Walking a nanobody through single and combined mutations against Apoptosis inhibitor 5

The target here is Apoptosis inhibitor 5 (API5), a protein known for suppressing cell death, and the binder is a 112-residue nanobody (VHH). The target stretch used may be one domain of the full protein. Everything below about structure or binding was computed from predicted models; nothing was tested at the bench.

Target sequence: MPTVEELYRNYGILADATEQVGQHKDAYQVILDGVKGGTKEKRLAAQFIPKFFKHFPELADSAINAQLDLCEDEDVSVSL

Starting nanobody: EVQLVESGGGLVQAGGSLRLSCVASGIGANLDEKAWYRQPPGNERDWVATIDGDDTYYADSVKGRFTVSRDNAKNTLYLQMNSLEPEDTATYYCWDTPKMIWGQGTLVTVSS

Backbone model:
């Protein structure tokens, strides 16, 4: 399960990739796996997943399911 | 629109210390979710530290040596770097995590 450090590291990989974001599917998968973490990891996943969604059509179903699971989790509401 | 400007980089001997600054401007002074990244010569940008509210997080390679902090009155984020090693040589970037905005970077060179 990814830690906060792993989430920030992989988010930075995607943010730095510019036109090559789609080549970093492994980084996006780490971000998706954040939904399995603690409260901090879930909050980061909720923020990061939509930022790069368009670049990973092969993970779209996984990303949508992860975001839906987070919407049902009160710990990751926008108020946090 | 947000601008981030880093400063404080320079040449320092191994074992030395530097403090980097990142001044945020053009925003409502929100220093809430900011990070430091670094890019060693010829390599990808790598995460260093994040400050998020009262929480701070560090990469294992810098934990215990680097400290991130902020001064909201000055809209300034700081990175205190102690016990510097040559492998810390990099261009250091301030990063606004929610807006995905990079600063222009400040070069730190650590020599023996």
């Amino acid at each position: 399960m990814p830690t906060v450090e792993e989430l920030y590291r992989n988010y930075g990989i995607l943010a730095d990739a510019t036109e090559q974001v789609g080549q970093h599917k492994d980084a996006y998968q780490v971000i998706l796996d954040g939904v399995k973490g603690g409260t901090k990891e879930k909050r980061l996943a909720a923020q990061f997943i939509p930022k790069f969604f368009k670049h990973f059509p092969e993970l779209a179903d996984s990303a949508i399911n992860a975001q839906l699971d987070l919407c049902e989790d009160e710990d990751v509401s926008v108020s946090l | 629109e947000v601008q981030l400007v880093e400063s404080g980089g320079g040449l320092v001997q191994a074992g030395g210390s530097l403090r980097l600054s990142c001044v945020a401007s053009g925003i409502g002074a929100n220093l809430d979710e900011k990070a430091w990244y670094r890019q060693p010569p010829g390599n990808e940008r790598d995460w260093v530290a994040t400050i998020d509210g009262d929480d701070t997080y560090y990469a294992d390679s810098v934990k215990g040596r680097f400290t991130v902090s902020r001064d909201n009155a000055k809209n300034t984020l700081y990175l205190q770097m102690n016990s510097l090693e040559p492998e810390d040589t990099a261009t250091y970037y301030c990063w606004d995590t929610p807006k995905m905005i990079w600063g222009q970077g400040t070069l730190v060179t650590v020599s023996s």

Both chains are numbered sequentially as shown, so the nanobody numbers are not Kabat numbers. In the starting model, the nanobody sat on helical target residues from two stretches, V4 to D16 and K40 to F52. CDR3 covered the middle: W95 packed on target A15, T97 on target Y11 and F48, and M100 on target Y11, K51 and F52. The backbones of T97 and P98 hydrogen-bonded to target Y11 and K51. In CDR1, E33 hydrogen-bonded to target Y8 and Q47. CDR2 brought T50 against target Y8 and Y57 against target V4, with D52 and D55 in salt bridges to target R43 and K40. Framework residues helped too: R45 paired with target D16, W47 packed on target E5 and Y8, and Y37 packed on target G12. One awkward spot was D60, a negative charge close to target E5, although its backbone also hydrogen-bonded to that residue.

Each step below changed the best design so far, which I call the reference. It moved only when a variant was predicted to be better.

1. The first mutation was T97Q, in the middle of CDR3. Binding of the target by this binder after T97Q was predicted to remain comparable, so the starting design stayed the reference. T97 had packed on target Y11 and F48 and made a backbone hydrogen bond to Y11. Q97 kept only the F48 packing and hydrogen-bonded to target Q47 instead. Elsewhere, D46 gained a salt bridge with target R9, while E33 lost its hydrogen bonds to Y8 and Q47. My inference is that the longer polar side chain swapped one set of contacts for another without a net gain.

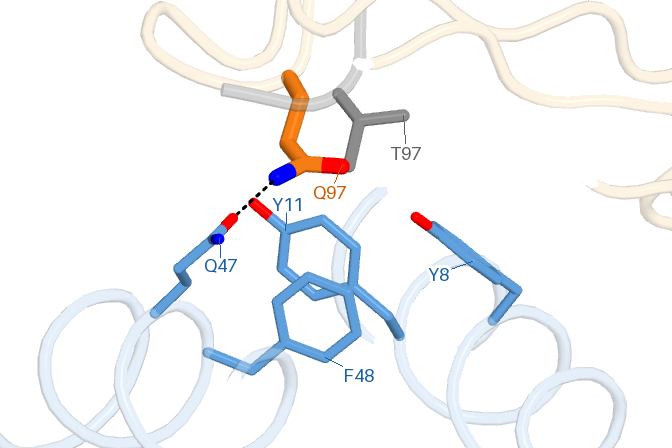
Close-up of T97Q with the old side chain in gray, the new one in orange and target residues Y8, Y11, Q47 and F48 in blue. These views use one predicted model apiece and draw its polar contacts as dashes; some don't hold up in repeat predictions, and the text doesn't count them.

2. The same position was then changed to valine, T97V. The binder bearing T97V was predicted to outperform the running best, and it became the new reference. V97 kept the backbone hydrogen bond to target Y11 and packed on Y8 as well as Y11 and F48. Valine is about the size of threonine but lacks the hydroxyl, so it probably suits this largely aromatic patch better. The salt bridges from D52 to target R43 and from D55 to target K40 disappeared from the model, while D46 now paired with target R9.

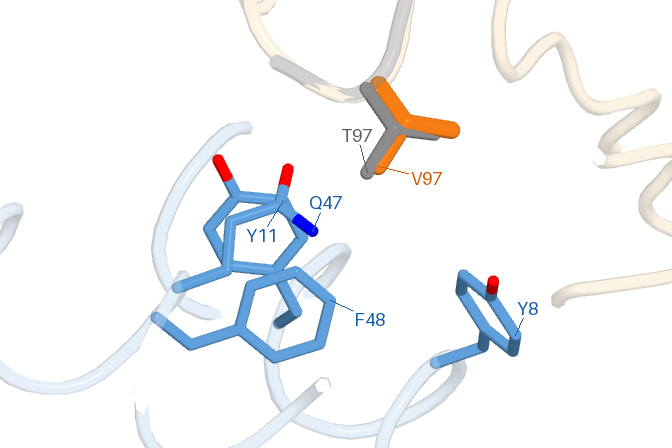
Close-up of T97V, with target residues Y8, Y11, Q47 and F48 drawn.

3. Next came P98A, one residue further along CDR3. Variant P98A was predicted to behave as a binder equivalent to the running best, and the T97V design remained the reference. P98 touched the target through a backbone hydrogen bond to K51, and A98 made the same bond. Since the listed contact did not come from the side chain, trimming it plausibly cost little.

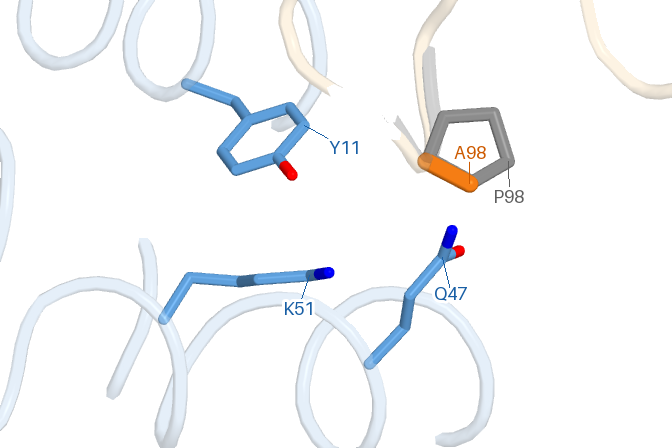
Close-up of P98A, with target residues Y11, Q47 and K51 drawn.

4. This step combined three mutations: T50W and D52E in CDR2, and V97M in CDR3. Binding of the target by this binder after T50W, D52E and V97M was predicted to deteriorate greatly, so the reference did not change. Before the swap, T50 packed on target Y8, D52 formed a salt bridge with target K40, and V97 sat among Y8, Y11 and F48. The model of the triple variant was too uncertain for its new contacts to be read. Two of the changes add considerable bulk or length, which may have disturbed the fit, but nothing here separates the three.

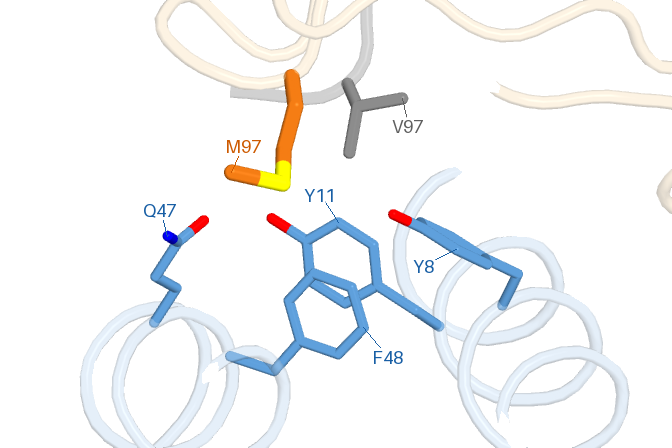
Close-up of V97M, with target residues Y8, Y11, Q47 and F48 drawn.

5. A59S altered a small residue at the end of CDR2. The binder bearing A59S was predicted to perform like the running best, and the reference was kept. A59 made only marginal contact with target E5, and S59 did the same. A small side chain replaced another small one at the edge of the interface, so a neutral result is unsurprising.

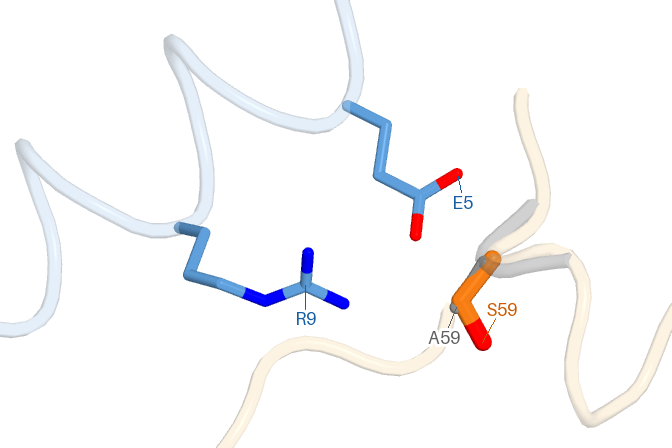
Close-up of A59S, with target residues E5 and R9 drawn.

6. V97A cut back the valine introduced earlier. Variant V97A was predicted to behave as a compromised binder, and V97 stayed in the reference. V97 had packed on target Y8, Y11 and F48 and hydrogen-bonded through its backbone to Y11; A97 only grazed Y11 and K51. The model also lost the E33 hydrogen bond to Y8. New contacts from W102, just after CDR3, to target A15 did not make up the difference. Alanine is probably too small to fill this spot.

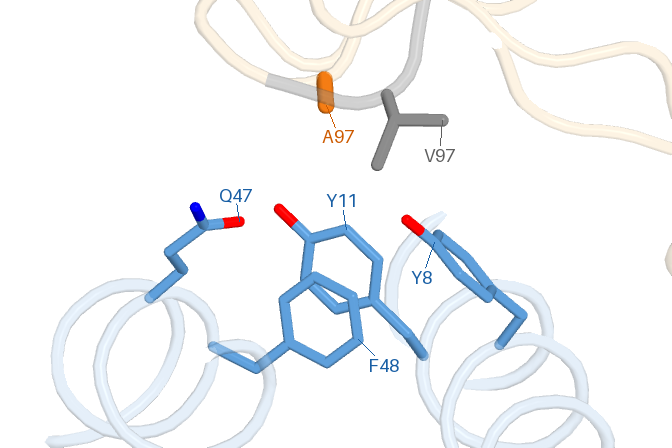
Close-up of V97A, with target residues Y8, Y11, Q47 and F48 drawn.

7. E33L moved attention to CDR1. Binding of the target by this binder after E33L was predicted to deteriorate greatly, leaving the reference as it was. E33 had hydrogen-bonded to target Y8 and Q47. No reliable placement came out for L33, so its contacts cannot be described. Leucine cannot make side-chain hydrogen bonds, which is the likeliest reason for the loss.

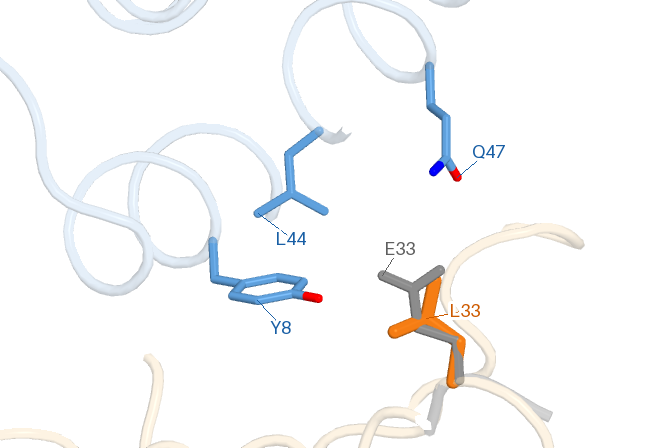
Close-up of E33L, with target residues Y8, L44 and Q47 drawn.

8. E33I tested a differently shaped hydrophobic residue at the same place. The binder bearing E33I was predicted to underperform the running best by a wide margin, and E33 was retained. Again the model was not settled enough to show what the new side chain did. Like leucine, isoleucine has nothing with which to replace the hydrogen bonds to target Y8 and Q47, so polarity seems to matter more here than the shape of the hydrophobic group.

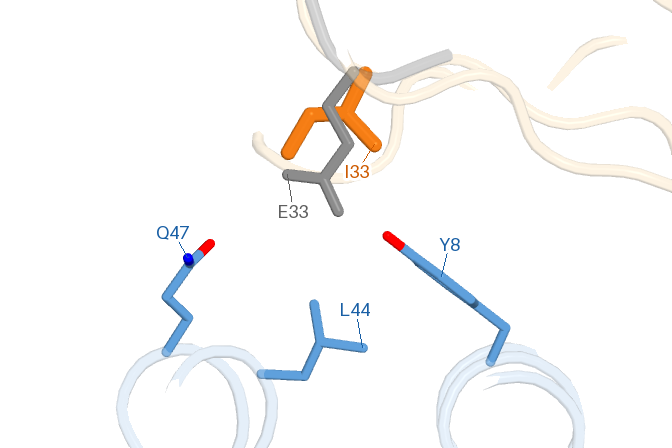
Close-up of E33I, with target residues Y8, L44 and Q47 drawn.

9. W95I replaced the large tryptophan at the start of CDR3. Variant W95I was predicted to behave as a much improved binder, and the reference now carried T97V and W95I. W95 had packed on target Y11, G12 and A15, whereas I95 packed on Y11 alone. W102 took up contact with A15, both by packing and through a hydrogen bond to its backbone, and R45 packed on target D16 again. The smaller side chain may have allowed a better overall fit, even though it made fewer contacts of its own.

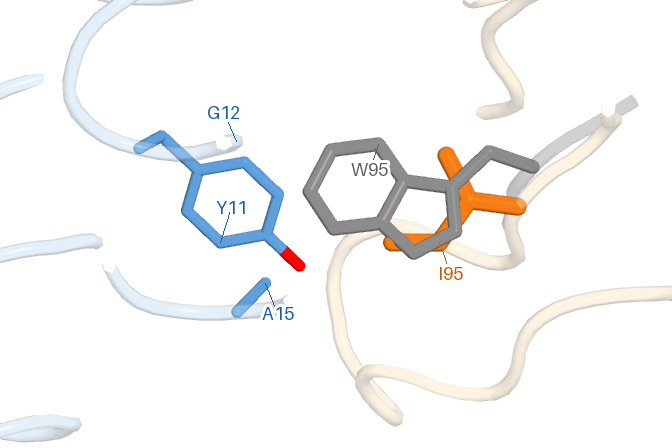
Close-up of W95I, with target residues Y11, G12 and A15 drawn.

10. Three mutations came together here: L31S and E33Q in CDR1, and M100S in CDR3. Binding of the target by this binder after L31S, E33Q and M100S was predicted to improve, and all three joined the reference. Position 31 had no steady contact with the target before or after. Q33 preserved the hydrogen bonds to target Y8 and Q47 without the negative charge. S100 exchanged M100's packing on Y11, K51 and F52 for hydrogen bonds to Y11 and K51. The contacts suggest that uncharged polar groups suit positions 33 and 100, but the gain cannot be assigned to any one mutation.

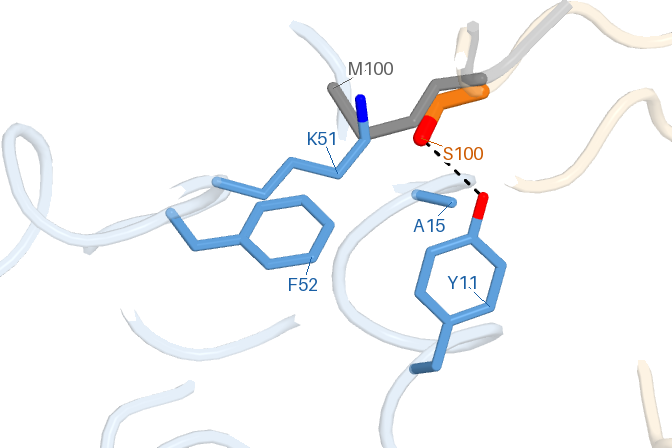
Close-up of M100S, with target residues Y11, A15, K51 and F52 drawn.

11. Y58E and A59P in CDR2 were combined with I95F in CDR3. The binder bearing Y58E, A59P and I95F was predicted to perform like the running best, so the reference stayed put. Y58 had lightly touched target E5, and E58 had no steady contact. P59 stayed at the margin, near E5 and R9. F95 packed on target Y11 and A15, where I95 had packed on Y11 only. In exchange, D60 lost its backbone hydrogen bond to E5, and S100 lost its bond to Y11. Phenylalanine appears tolerable at 95, although its companions could be masking an effect.

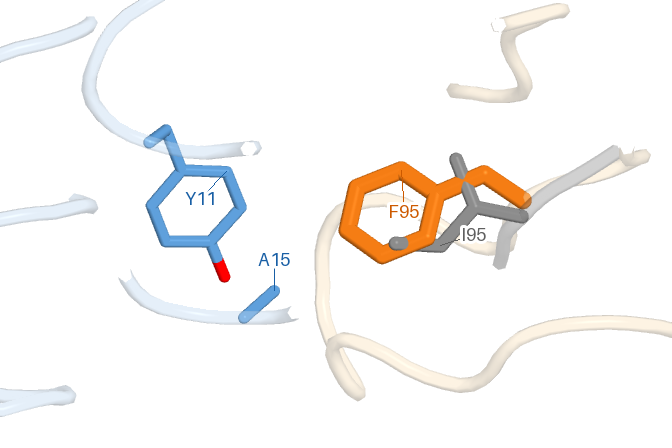
Close-up of I95F, with target residues Y11 and A15 drawn.

12. This step changed three CDR3 positions: I95V, P98E and S100D. Variant I95V, P98E and S100D was predicted to behave as a compromised binder, and the reference was not replaced. V95 merely brushed target Y11, where I95 had packed on it. E98 kept the backbone hydrogen bond to target K51. D100 kept the bond to Y11 and added a salt bridge with K51, so an extra charge pair did not rescue the variant. The slightly smaller valine may have underfilled its spot, but the three changes cannot be told apart.

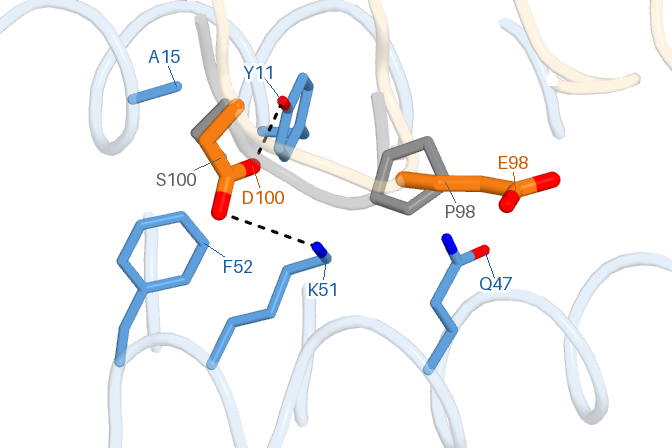
Close-up of S100D and P98E, with target residues Y11, A15, Q47, K51 and F52 drawn.

13. Y57W in CDR2 was joined by I95T and P98V in CDR3. Binding of the target by this binder after Y57W, I95T and P98V was predicted to deteriorate, and the reference held. W57 packed on target V4 and K40 just as Y57 had, and V98 preserved the backbone hydrogen bond to K51. The clearest local change was at 95, where threonine had no steady contact in place of isoleucine's packing on Y11. Its smaller, more polar side chain is a plausible contributor, but not a proven one.

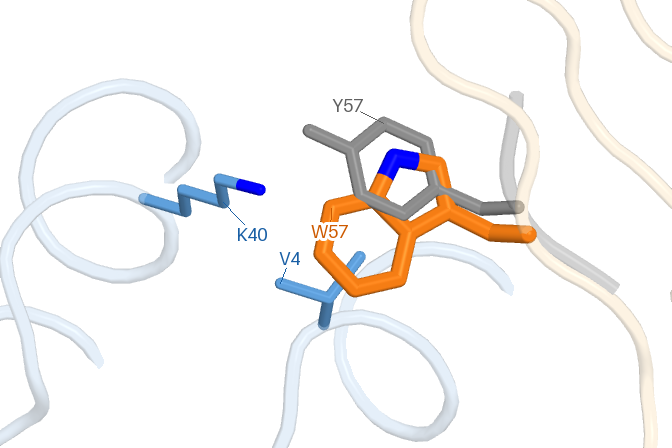
Close-up of Y57W, with target residues V4 and K40 drawn.

14. I95W put tryptophan back at 95, now in the updated reference. The binder bearing I95W was predicted to underperform the running best by a wide margin, and I95 was kept. W95 packed on target Y11 and A15, more than I95 did. Y57 and D55 also gained polar contacts with target K40. Against that, D60 lost its backbone hydrogen bond to E5, and V97 no longer packed on Y11. The likely lesson is that tryptophan's bulk disturbs its surroundings more than its own contacts repay.

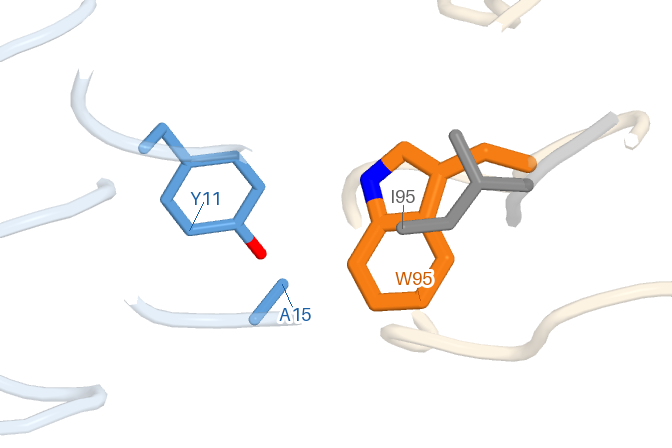
Close-up of I95W, with target residues Y11 and A15 drawn.

15. The same tryptophan returned with two methionines: K34M in CDR1, plus I95W and S100M in CDR3. Variant K34M, I95W and S100M was predicted to behave as a severely compromised binder, and the reference was unchanged. Position 34 had no steady target contact either way. W95 packed on target A15 but no longer on Y11, while M100 packed on Y11, K51 and F52 in place of serine's hydrogen bonds. I95W alone had already been predicted to be very harmful, so this result says little about the methionines.

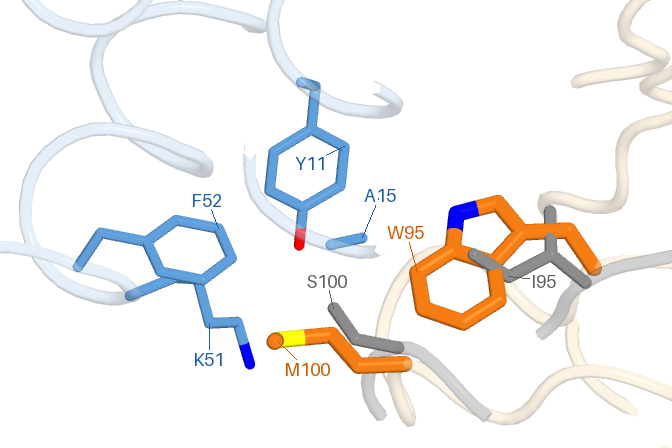
Close-up of S100M and I95W, with target residues Y11, A15, K51 and F52 drawn.

16. V97F tried an aromatic side chain in the middle of CDR3. Binding of the target by this binder after V97F was predicted to deteriorate greatly, and V97 remained in the reference. F97 still packed on target Y8, Y11 and F48, but the backbone hydrogen bond to Y11 was gone, as was the one from D60 to E5. Phenylalanine is considerably larger than valine, and that extra size probably strained the fit despite its suitable hydrophobic character.

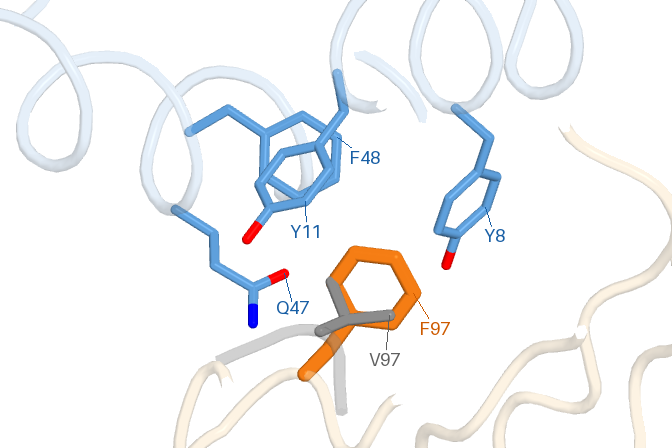
Close-up of V97F, with target residues Y8, Y11, Q47 and F48 drawn.

17. P98A was tried again, this time in the updated reference. The binder bearing P98A was predicted to perform like the running best, and P98 was kept. The backbone hydrogen bond to target K51 was present with either residue. The neutral prediction in a second sequence background supports the view that the proline side chain is not essential.

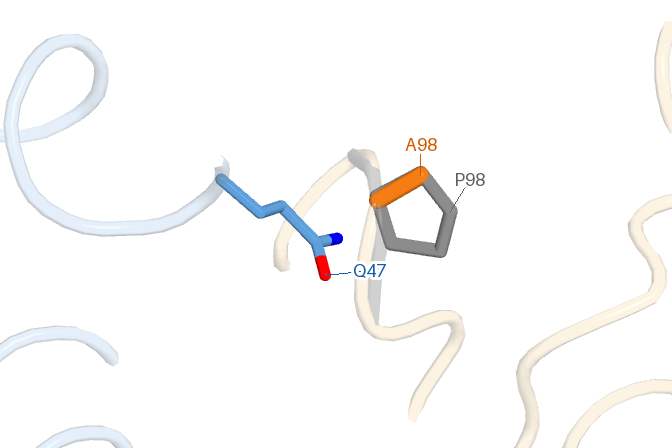
Close-up of P98A, with target residue Q47 drawn.

18. T50S made a small trim in CDR2. Variant T50S was predicted to behave as a binder equivalent to the running best, so the reference stood. T50 packed on target Y8, and S50 did too. The two side chains are both small and carry a hydroxyl, which fits the lack of change.

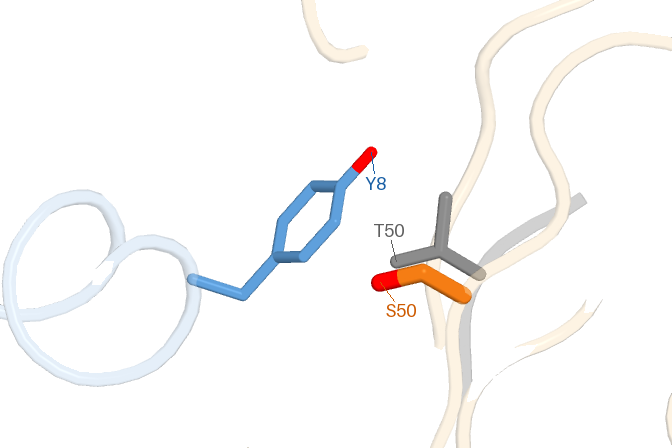
Close-up of T50S, with target residue Y8 drawn.

The overall best design was therefore the reference from step 10, carrying L31S, E33Q, W95I, T97V and M100S. It was predicted to be far better than the starting design, with a confidently modelled interface.

Final nanobody: EVQLVESGGGLVQAGGSLRLSCVASGIGANSDQKAWYRQPPGNERDWVATIDGDDTYYADSVKGRFTVSRDNAKNTLYLQMNSLEPEDTATYYCIDVPKSIWGQGTLVTVSS

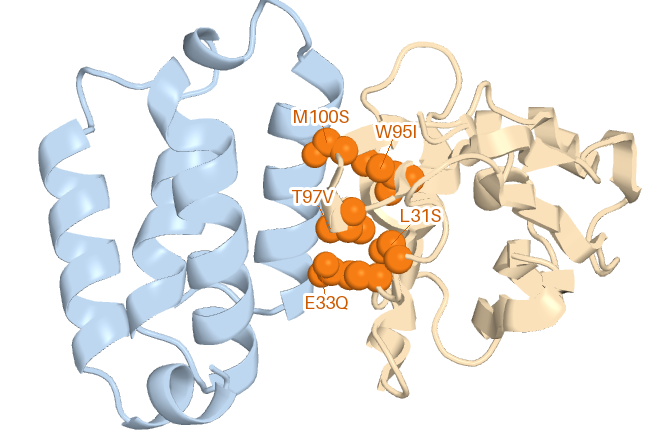
The whole final complex, with the target in pale blue, the binder in pale orange and the side chains that differ from the start shown as orange spheres.

What does this target want from a binder? The predictions favor a compact CDR3 over a bulky one. At 97, facing target Y8, Y11 and F48, valine did best: alanine was predicted to be worse and phenylalanine far worse, while threonine and glutamine both ranked below valine. Methionine failed only in a combination, so its own effect is unknown.

At 95, against target Y11, a medium-sized hydrophobic residue looks best. Isoleucine was strongly favored over tryptophan in both directions of the swap. Phenylalanine seemed tolerable, while valine and threonine appeared only in weaker combinations. Counting contacts would have misled here, because tryptophan touched more of the target and still fared worse.

At 33, the side chain should be able to hydrogen-bond to target Y8 and Q47. Glutamate and glutamine both did so, and leucine and isoleucine were predicted to be very damaging. Serine at 100 can hydrogen-bond to target Y11 and K51, but its benefit was never separated from that of L31S and E33Q.

Position 98 mainly offers its backbone to target K51. Alanine was neutral there twice, while glutamate and valine came only in combinations that lost ground. In CDR2, the predictions favor keeping position 50 small beside target Y8, with serine as good as threonine; tryptophan there was tested only alongside other changes. Position 59 accepted serine.

The framework contacts from R45 to target D16, D46 to target R9 and W47 to target E5 and Y8 were never mutated. Keeping them is sensible, but their importance is untested, as is the cost of having D60 close to target E5. Overall, the predictions advise against oversized side chains at 95 and 97, and against purely hydrophobic ones at 33.